Scientist: The target is the small ribosomal subunit protein bS6 from Akkermansia muciniphila: MRNYEALIVFNMKGTETPVEELISTVAAAMKEEGADITATENAGRREFAYESNHLSAGQYVTYTFSAEPSAIRPIRERLRLNPQIHLQYYKVLG

The starting design is a 91-residue minibinder: NEEEENTPGGRIYHSKLLIAILPLIEMLLSIVKIKLRKAKKEGDEKAVRKLKEIRRNLYRMREWAKGGDLETLEDIYKRLKKIYKIVMAMN

Predicted complex (target, then binder):
Amino acid sequence: MRNYEALIVFNMKGTETPVEELISTVAAAMKEEGADITATENAGRREFAYESNHLSAGQYVTYTFSAEPSAIRPIRERLRLNPQIHLQYYKVLG
Amino acid sequence: NEEEENTPGGRIYHSKLLIAILPLIEMLLSIVKIKLRKAKKEGDEKAVRKLKEIRRNLYRMREWAKGGDLETLEDIYKRLKKIYKIVMAMN
């Protein structure tokens, strides 16, 4: 078990889904793959205009969790299938 | 690919990628600082907004690179190359 942080950025353009539901859907997927989520932080809305497809709003959410290192790839692959996720970064906290 | 990252070859590749990423971020931050100052002086509000957004993203990339796993670093590097082209094309 190691401690991780993930940055998940949701593309809010054209979506009717409330951000809270998007956050919960990701959390559920992470838990199913063996993550123990200890914190979730809504880091705010930001515009991405530099390299994205002209996103007008992106929602930044960080998840703090513990998991086996082998769980990271299944989590990443599951979330990659979610069309509303623009970006996912992962780092080890310790 | 935690197993691949923990081999000697994987640790070397991760380190090489990080060594490429961090100086590129610092160089881009320096260029953005100069261009942002110029854009503000000229009253170019569109360029100011875009440069501030790029600066915020560069800070985020720096933070996430310093502990990011291999696939995170690969994604950061790919996005940095795009940002480099955009910044160099701005006045």
């Amino acid at each position: 078990m190691r401690n991780y942080e993930a940055l998940i950025v949701f593309n809010m353009k054209g979506t009717e889904t409330p951000v809270e539901e998007l956050i919960s859907t990701v959390a559920a997927a992470m838990k199913e793959e063996g993550a123990d989520i200890t914190a979730t932080e809504n880091a705010g809305r930001r515009e991405f205009a530099y390299e994205s497809n002209h996103l007008s709003a992106g929602q930044y959410v960080t998840y703090t969790f513990s998991a086996e290192p082998s769980a990271i790839r299944p989590i990443r692959e599951r979330l990659r299938l979610n069309p509303q996720i623009h970006l996912q970064y992962y780092k080890v906290l310790g | 690919n935690e197993e691949e990252e923990n081999t000697p070859g994987g640790r070397i590749y991760h380190s090489k990628l990080l060594i490429a990423i961090l100086p590129l971020i610092e160089m881009l931050l320096s260029i953005v600082k100069i261009k942002l100052r110029k854009a503000k002086k000229e009253g170019d509000e569109k360029a100011v907004r875009k440069l501030k957004e790029i600066r915020r993203n560069l800070y985020r990339m720096r933070e996430w690179a310093k502990g990011g796993d291999l696939e995170t670093l690969e994604d950061i590097y790919k996005r940095l190359k795009k940002i480099y082209k955009i910044v160099m094309a701005m006045n």

How does it sit?

Colleague: Its third and fourth helices lie against the target's strands and the loop bearing target Tyr50, while the turn between those helices pairs with the target's backbone. The structures, like every gain, loss and neutral effect here, are computational estimates rather than measurements.

Scientist: Each variant faces the best design so far, our reference. What about the binder swaps M61F and E63K?

Colleague: In helix 3, Met61 grazes target Tyr50 and Tyr89, and Glu63 forms a salt bridge with target Lys91. Together the swaps are predicted to stabilize the complex, and both are kept. Phe61 rests against target Tyr89, while Lys63 pairs with target Glu5 and makes a backbone hydrogen bond to target Lys91. Aromatic packing, the new charge pairing or both could be responsible.

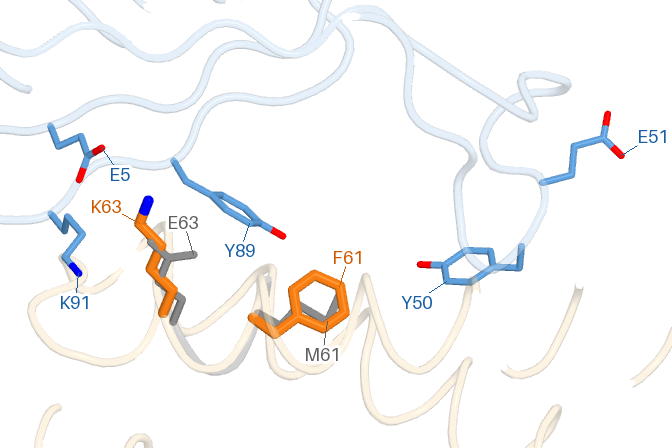
M61F and E63K near target Glu5, Tyr89 and Lys91, with old side chains gray, new ones orange and target residues blue. Only one of the repeated predictions is pictured each time, with dashes for its possible hydrogen bonds; the description keeps to bonds found in a majority of the models.

Scientist: And T72M, in helix 4?

Colleague: Thr72 touches target Tyr89 and hydrogen-bonds to the backbone of target Tyr90. The swap is predicted to be severely damaging, and no reliable pose emerges. Methionine lacks the hydroxyl and may be too long to fit.

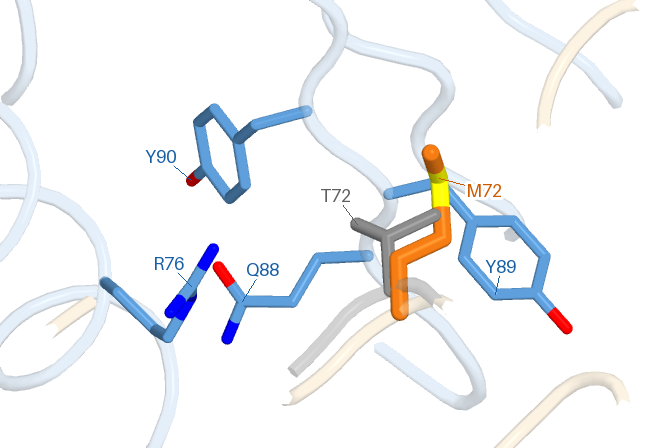
T72M with target Arg76, Tyr89 and Tyr90.

Scientist: What happens with K50V and R79L?

Colleague: Lys50 in helix 3 skims target Ala49. Arg79 in helix 4 lies against target Tyr50 and Leu87, hydrogen-bonding to the tyrosine. This variant is predicted to bind worse, with some doubt, and is dropped. Val50 still skims target Ala49, and Leu79 only brushes target Tyr89. Losing arginine's reach may matter, but neither swap appears alone.

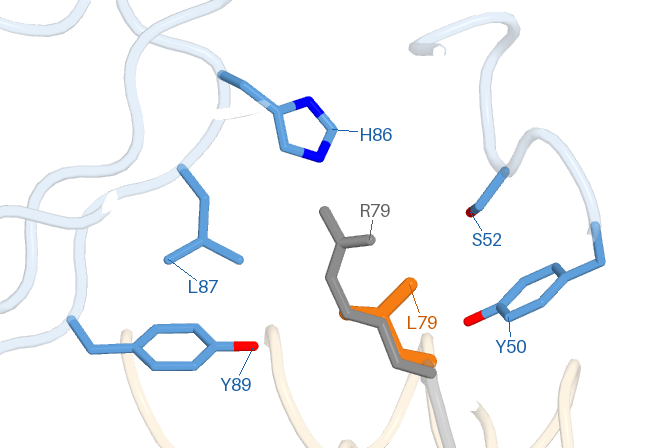
R79L with target Tyr50, Leu87 and Tyr89.

Scientist: How about E71V?

Colleague: Glu71, early in helix 4, forms salt bridges with target Arg76 and Arg80 but sits near target Glu77. Valine is predicted to be tolerated, without gain, so the reference stands. It still touches target Arg76, and the lost attraction may be offset by lost repulsion.

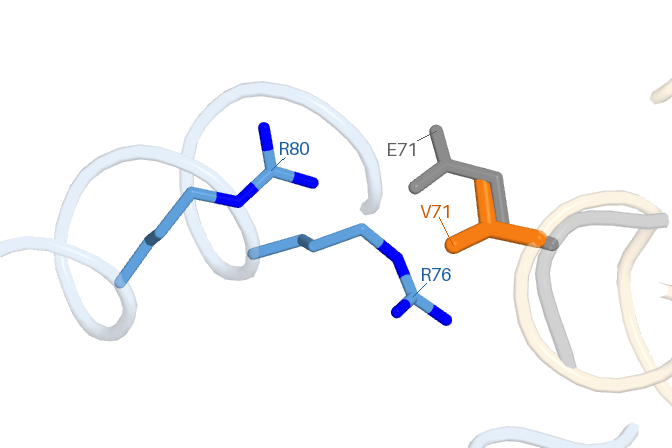
E71V with target Arg76 and Arg80.

Scientist: And reversing a charge with K82E?

Colleague: Lys82, farther along helix 4, leans on target Tyr50. The variant is predicted to bind about as well and is not adopted. Glutamate hardly reaches the ring, suggesting that lysine's contact contributes little.

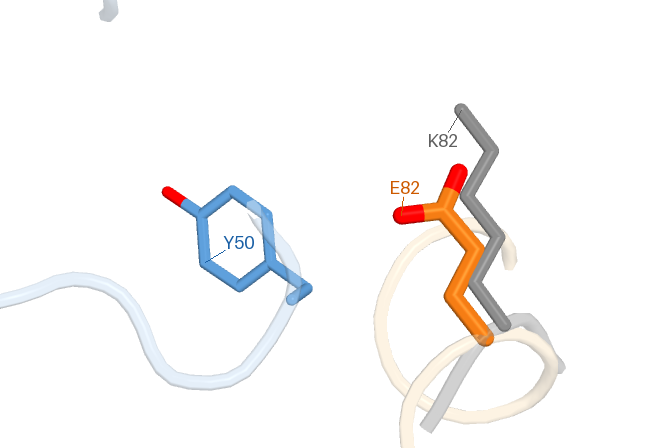
K82E beside target Tyr50.

Scientist: What does D75I do?

Colleague: Asp75 in helix 4 both touches and hydrogen-bonds to target Tyr89. Replacing it is predicted to destabilize the complex greatly. Isoleucine keeps the contact but cannot make the bond, so that tyrosine probably needs a polar partner here. The binder also loses its salt bridge to target Glu5 and its hydrogen bond to target Tyr50.

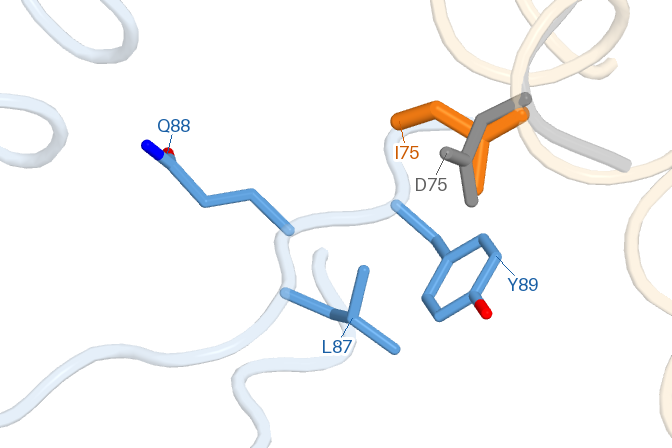
D75I with target Leu87, Gln88 and Tyr89.

Scientist: What about I83F?

Colleague: Ile83 in helix 4 sits against target Ala49 and Tyr50. The swap is predicted to be harmless but no improvement, so isoleucine stays. Phe83 retains only the alanine contact, while binder Lys50 now meets target Tyr50, perhaps compensating.

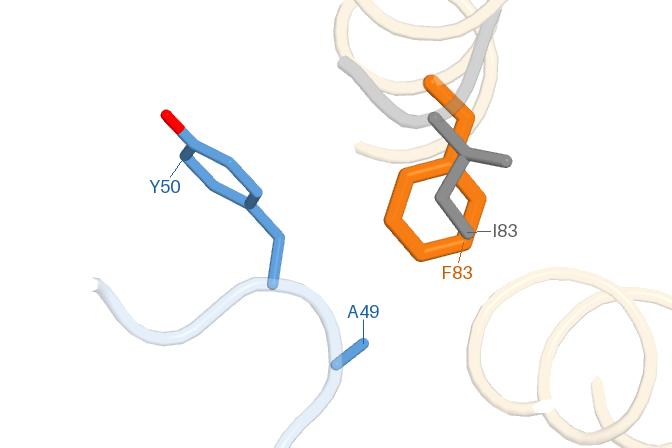
I83F with target Ala49 and Tyr50.

Scientist: And N57Y together with W64L?

Colleague: Both are in helix 3. Asn57 touches target Ala49, and Trp64 spans the target's strands at Glu5, Ala6, Leu7, Tyr89, Tyr90 and Lys91. The variant is predicted to bind far more weakly, and its placement is uncertain. Leucine plausibly cannot cover the surface that tryptophan's broad ring does, though the bulkier Tyr57 on the binder could also contribute.

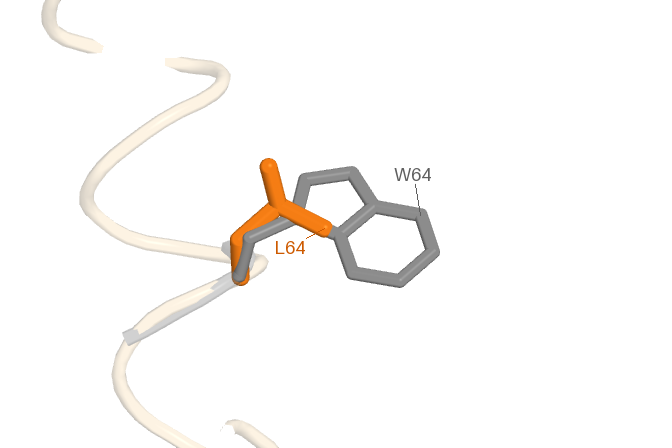
W64L, with the old binder laid onto the new pose and no target residue close enough to draw.

Scientist: How does K82H fare?

Colleague: The reference still has Lys82 against target Tyr50. Histidine is predicted to be advantageous and is carried forward. It contacts the same tyrosine, and its ring may suit that aromatic neighbor better than lysine or glutamate does. No added contact explains the gain, however.

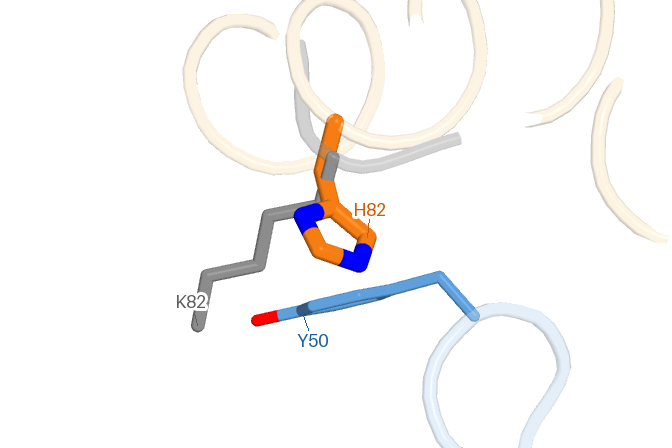
K82H beside target Tyr50.

Scientist: What about R60V?

Colleague: Arg60 in helix 3 lies on target Leu7 and Tyr60, near the positive charge of target Arg46. Predicted binding is essentially unchanged, so arginine remains. Valine scarcely reaches any of them, possibly trading packing for relief from repulsion.

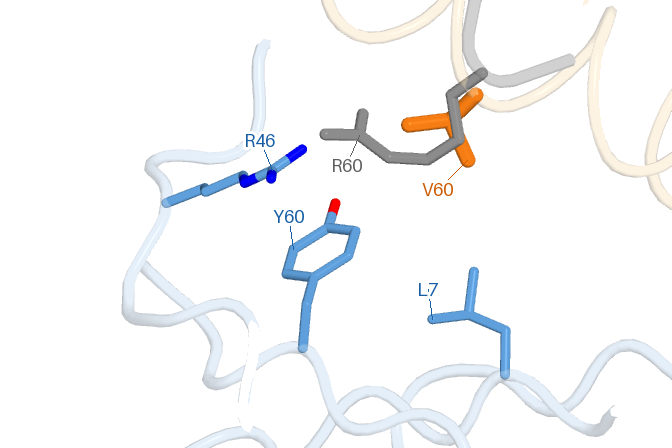
R60V with target Leu7, Arg46 and Tyr60.

Scientist: And S30A?

Colleague: Ser30, in helix 2, has no consistent contact with the target. The swap is predicted to be harmful and is left behind. Alanine has no such contact either, and the shifts elsewhere do not clearly explain the result.

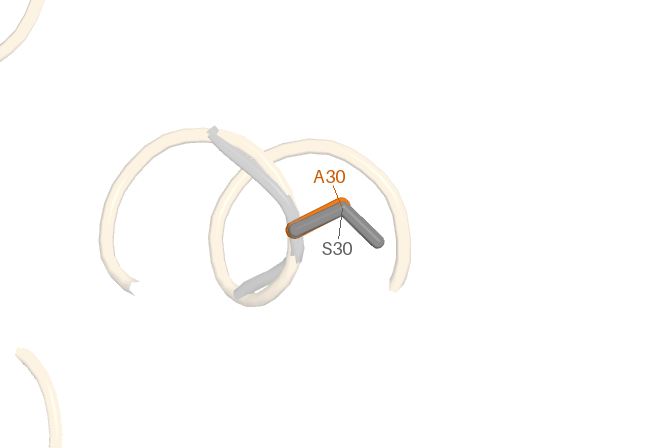
S30A, with no target residue close enough to draw.

Scientist: What comes of E53V with R56S?

Colleague: In helix 3, Glu53 sits near the like charge of target Glu47, while Arg56 makes no lasting target contact. This variant is predicted to bind more tightly and becomes the reference. Val53 nestles against target Glu47 and Ala49, and Ser56 stays unengaged. Removing repulsion is a plausible reason, though the swaps' effects cannot be separated.

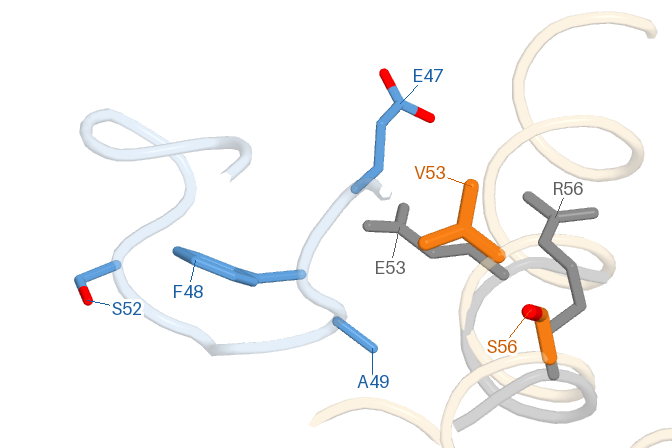
E53V and R56S with target Glu47, Phe48 and Ala49.

Scientist: And V53S with I86E?

Colleague: Val53 has those contacts with target Glu47 and Ala49, and Ile86 in helix 4 touches target Tyr50. The pair is predicted to be tolerated, leaving the reference as it is. Ser53 hydrogen-bonds to the backbone of target Phe48, while Glu86 only grazes target Ala49 and Tyr50. The new bond may balance the lost packing, and serine, like valine, avoids a negative charge beside target Glu47.

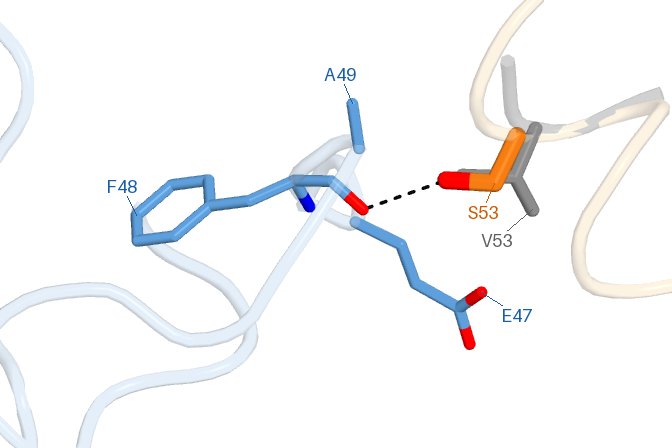
V53S with target Glu47, Phe48 and Ala49.

Scientist: What does K66P do?

Colleague: Lys66, in the turn after helix 3, lightly brushes target Lys91. Proline is predicted to be helpful and joins the reference. Its own contact is just as faint, but binder Thr72 gains a hydrogen bond to target Arg76. Proline may stiffen the turn in a shape suited to backbone pairing.

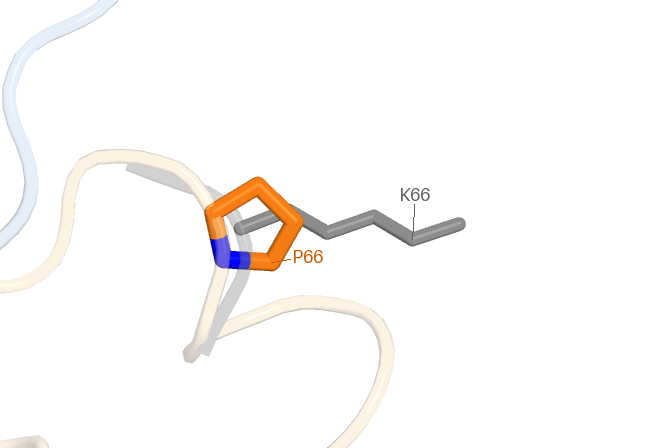
K66P, with no target residue close enough to draw.

Scientist: How about N57W with T72V?

Colleague: Asn57 touches target Phe48 and Ala49 and bonds to the backbone of target Glu47. Thr72 touches target Tyr89 and hydrogen-bonds to the target's Arg76 and Tyr90 backbone. The combination is predicted to bind much worse. Trp57 keeps asparagine's contacts and adds target Leu87. Val72 rests on target Tyr89 and Tyr90 without threonine's bonds, and binder Asp69 loses its backbone pairing with target Tyr90. The missing hydroxyl would fit the T72M result too, but tryptophan may share the blame.

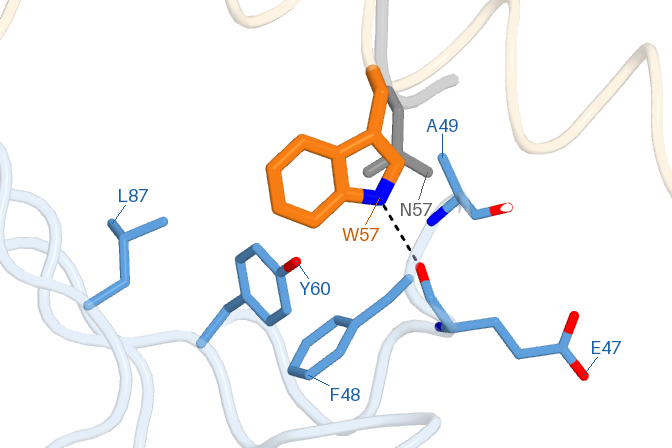
N57W with target Glu47, Phe48, Ala49 and Leu87.

Scientist: Which design is best overall?

Colleague: The one carrying E53V, R56S, M61F, E63K, K66P and K82H, which is predicted to bind far better than the start: NEEEENTPGGRIYHSKLLIAILPLIEMLLSIVKIKLRKAKKEGDEKAVRKLKVIRSNLYRFRKWAPGGDLETLEDIYKRLKHIYKIVMAMN

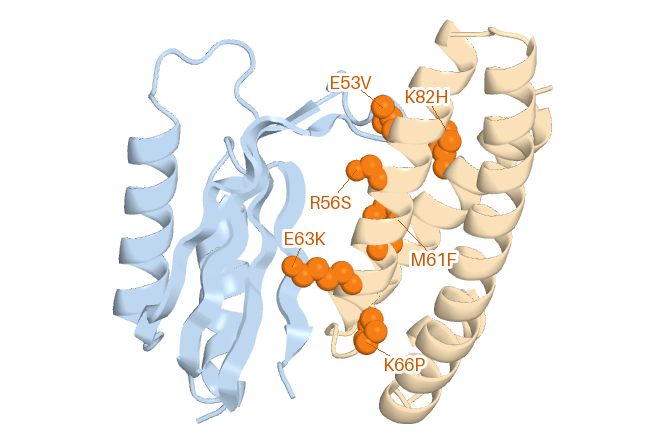
The final complex, with the target pale blue, the binder pale orange and side chains that differ from the start as orange spheres.

Scientist: So what does this target want from a binder?

Colleague: The predictions favor aromatic packing combined with well-placed hydrogen bonds around target Tyr89. On the binder, Trp64 covers the strands with Phe61 nearby, Thr72 offers a small hydroxyl-bearing side chain, and Asp75 supplies the tyrosine's polar partner. Proline suits the turn, where binder Gly67 and Asp69 pair with the backbones of target Val92 and Tyr90.

Farther out, they favor histidine at binder position 82 against target Tyr50, and probably an uncharged residue at 53 beside target Glu47. Binder positions 60, 71, 83 and 86 look more forgiving. The swaps to avoid are hydrophobic replacements for binder Thr72 or Asp75, alanine for Ser30 and probably a smaller residue for Trp64. Large aromatics at binder position 57 remain suspect, since they appear only in pairs predicted to be damaging.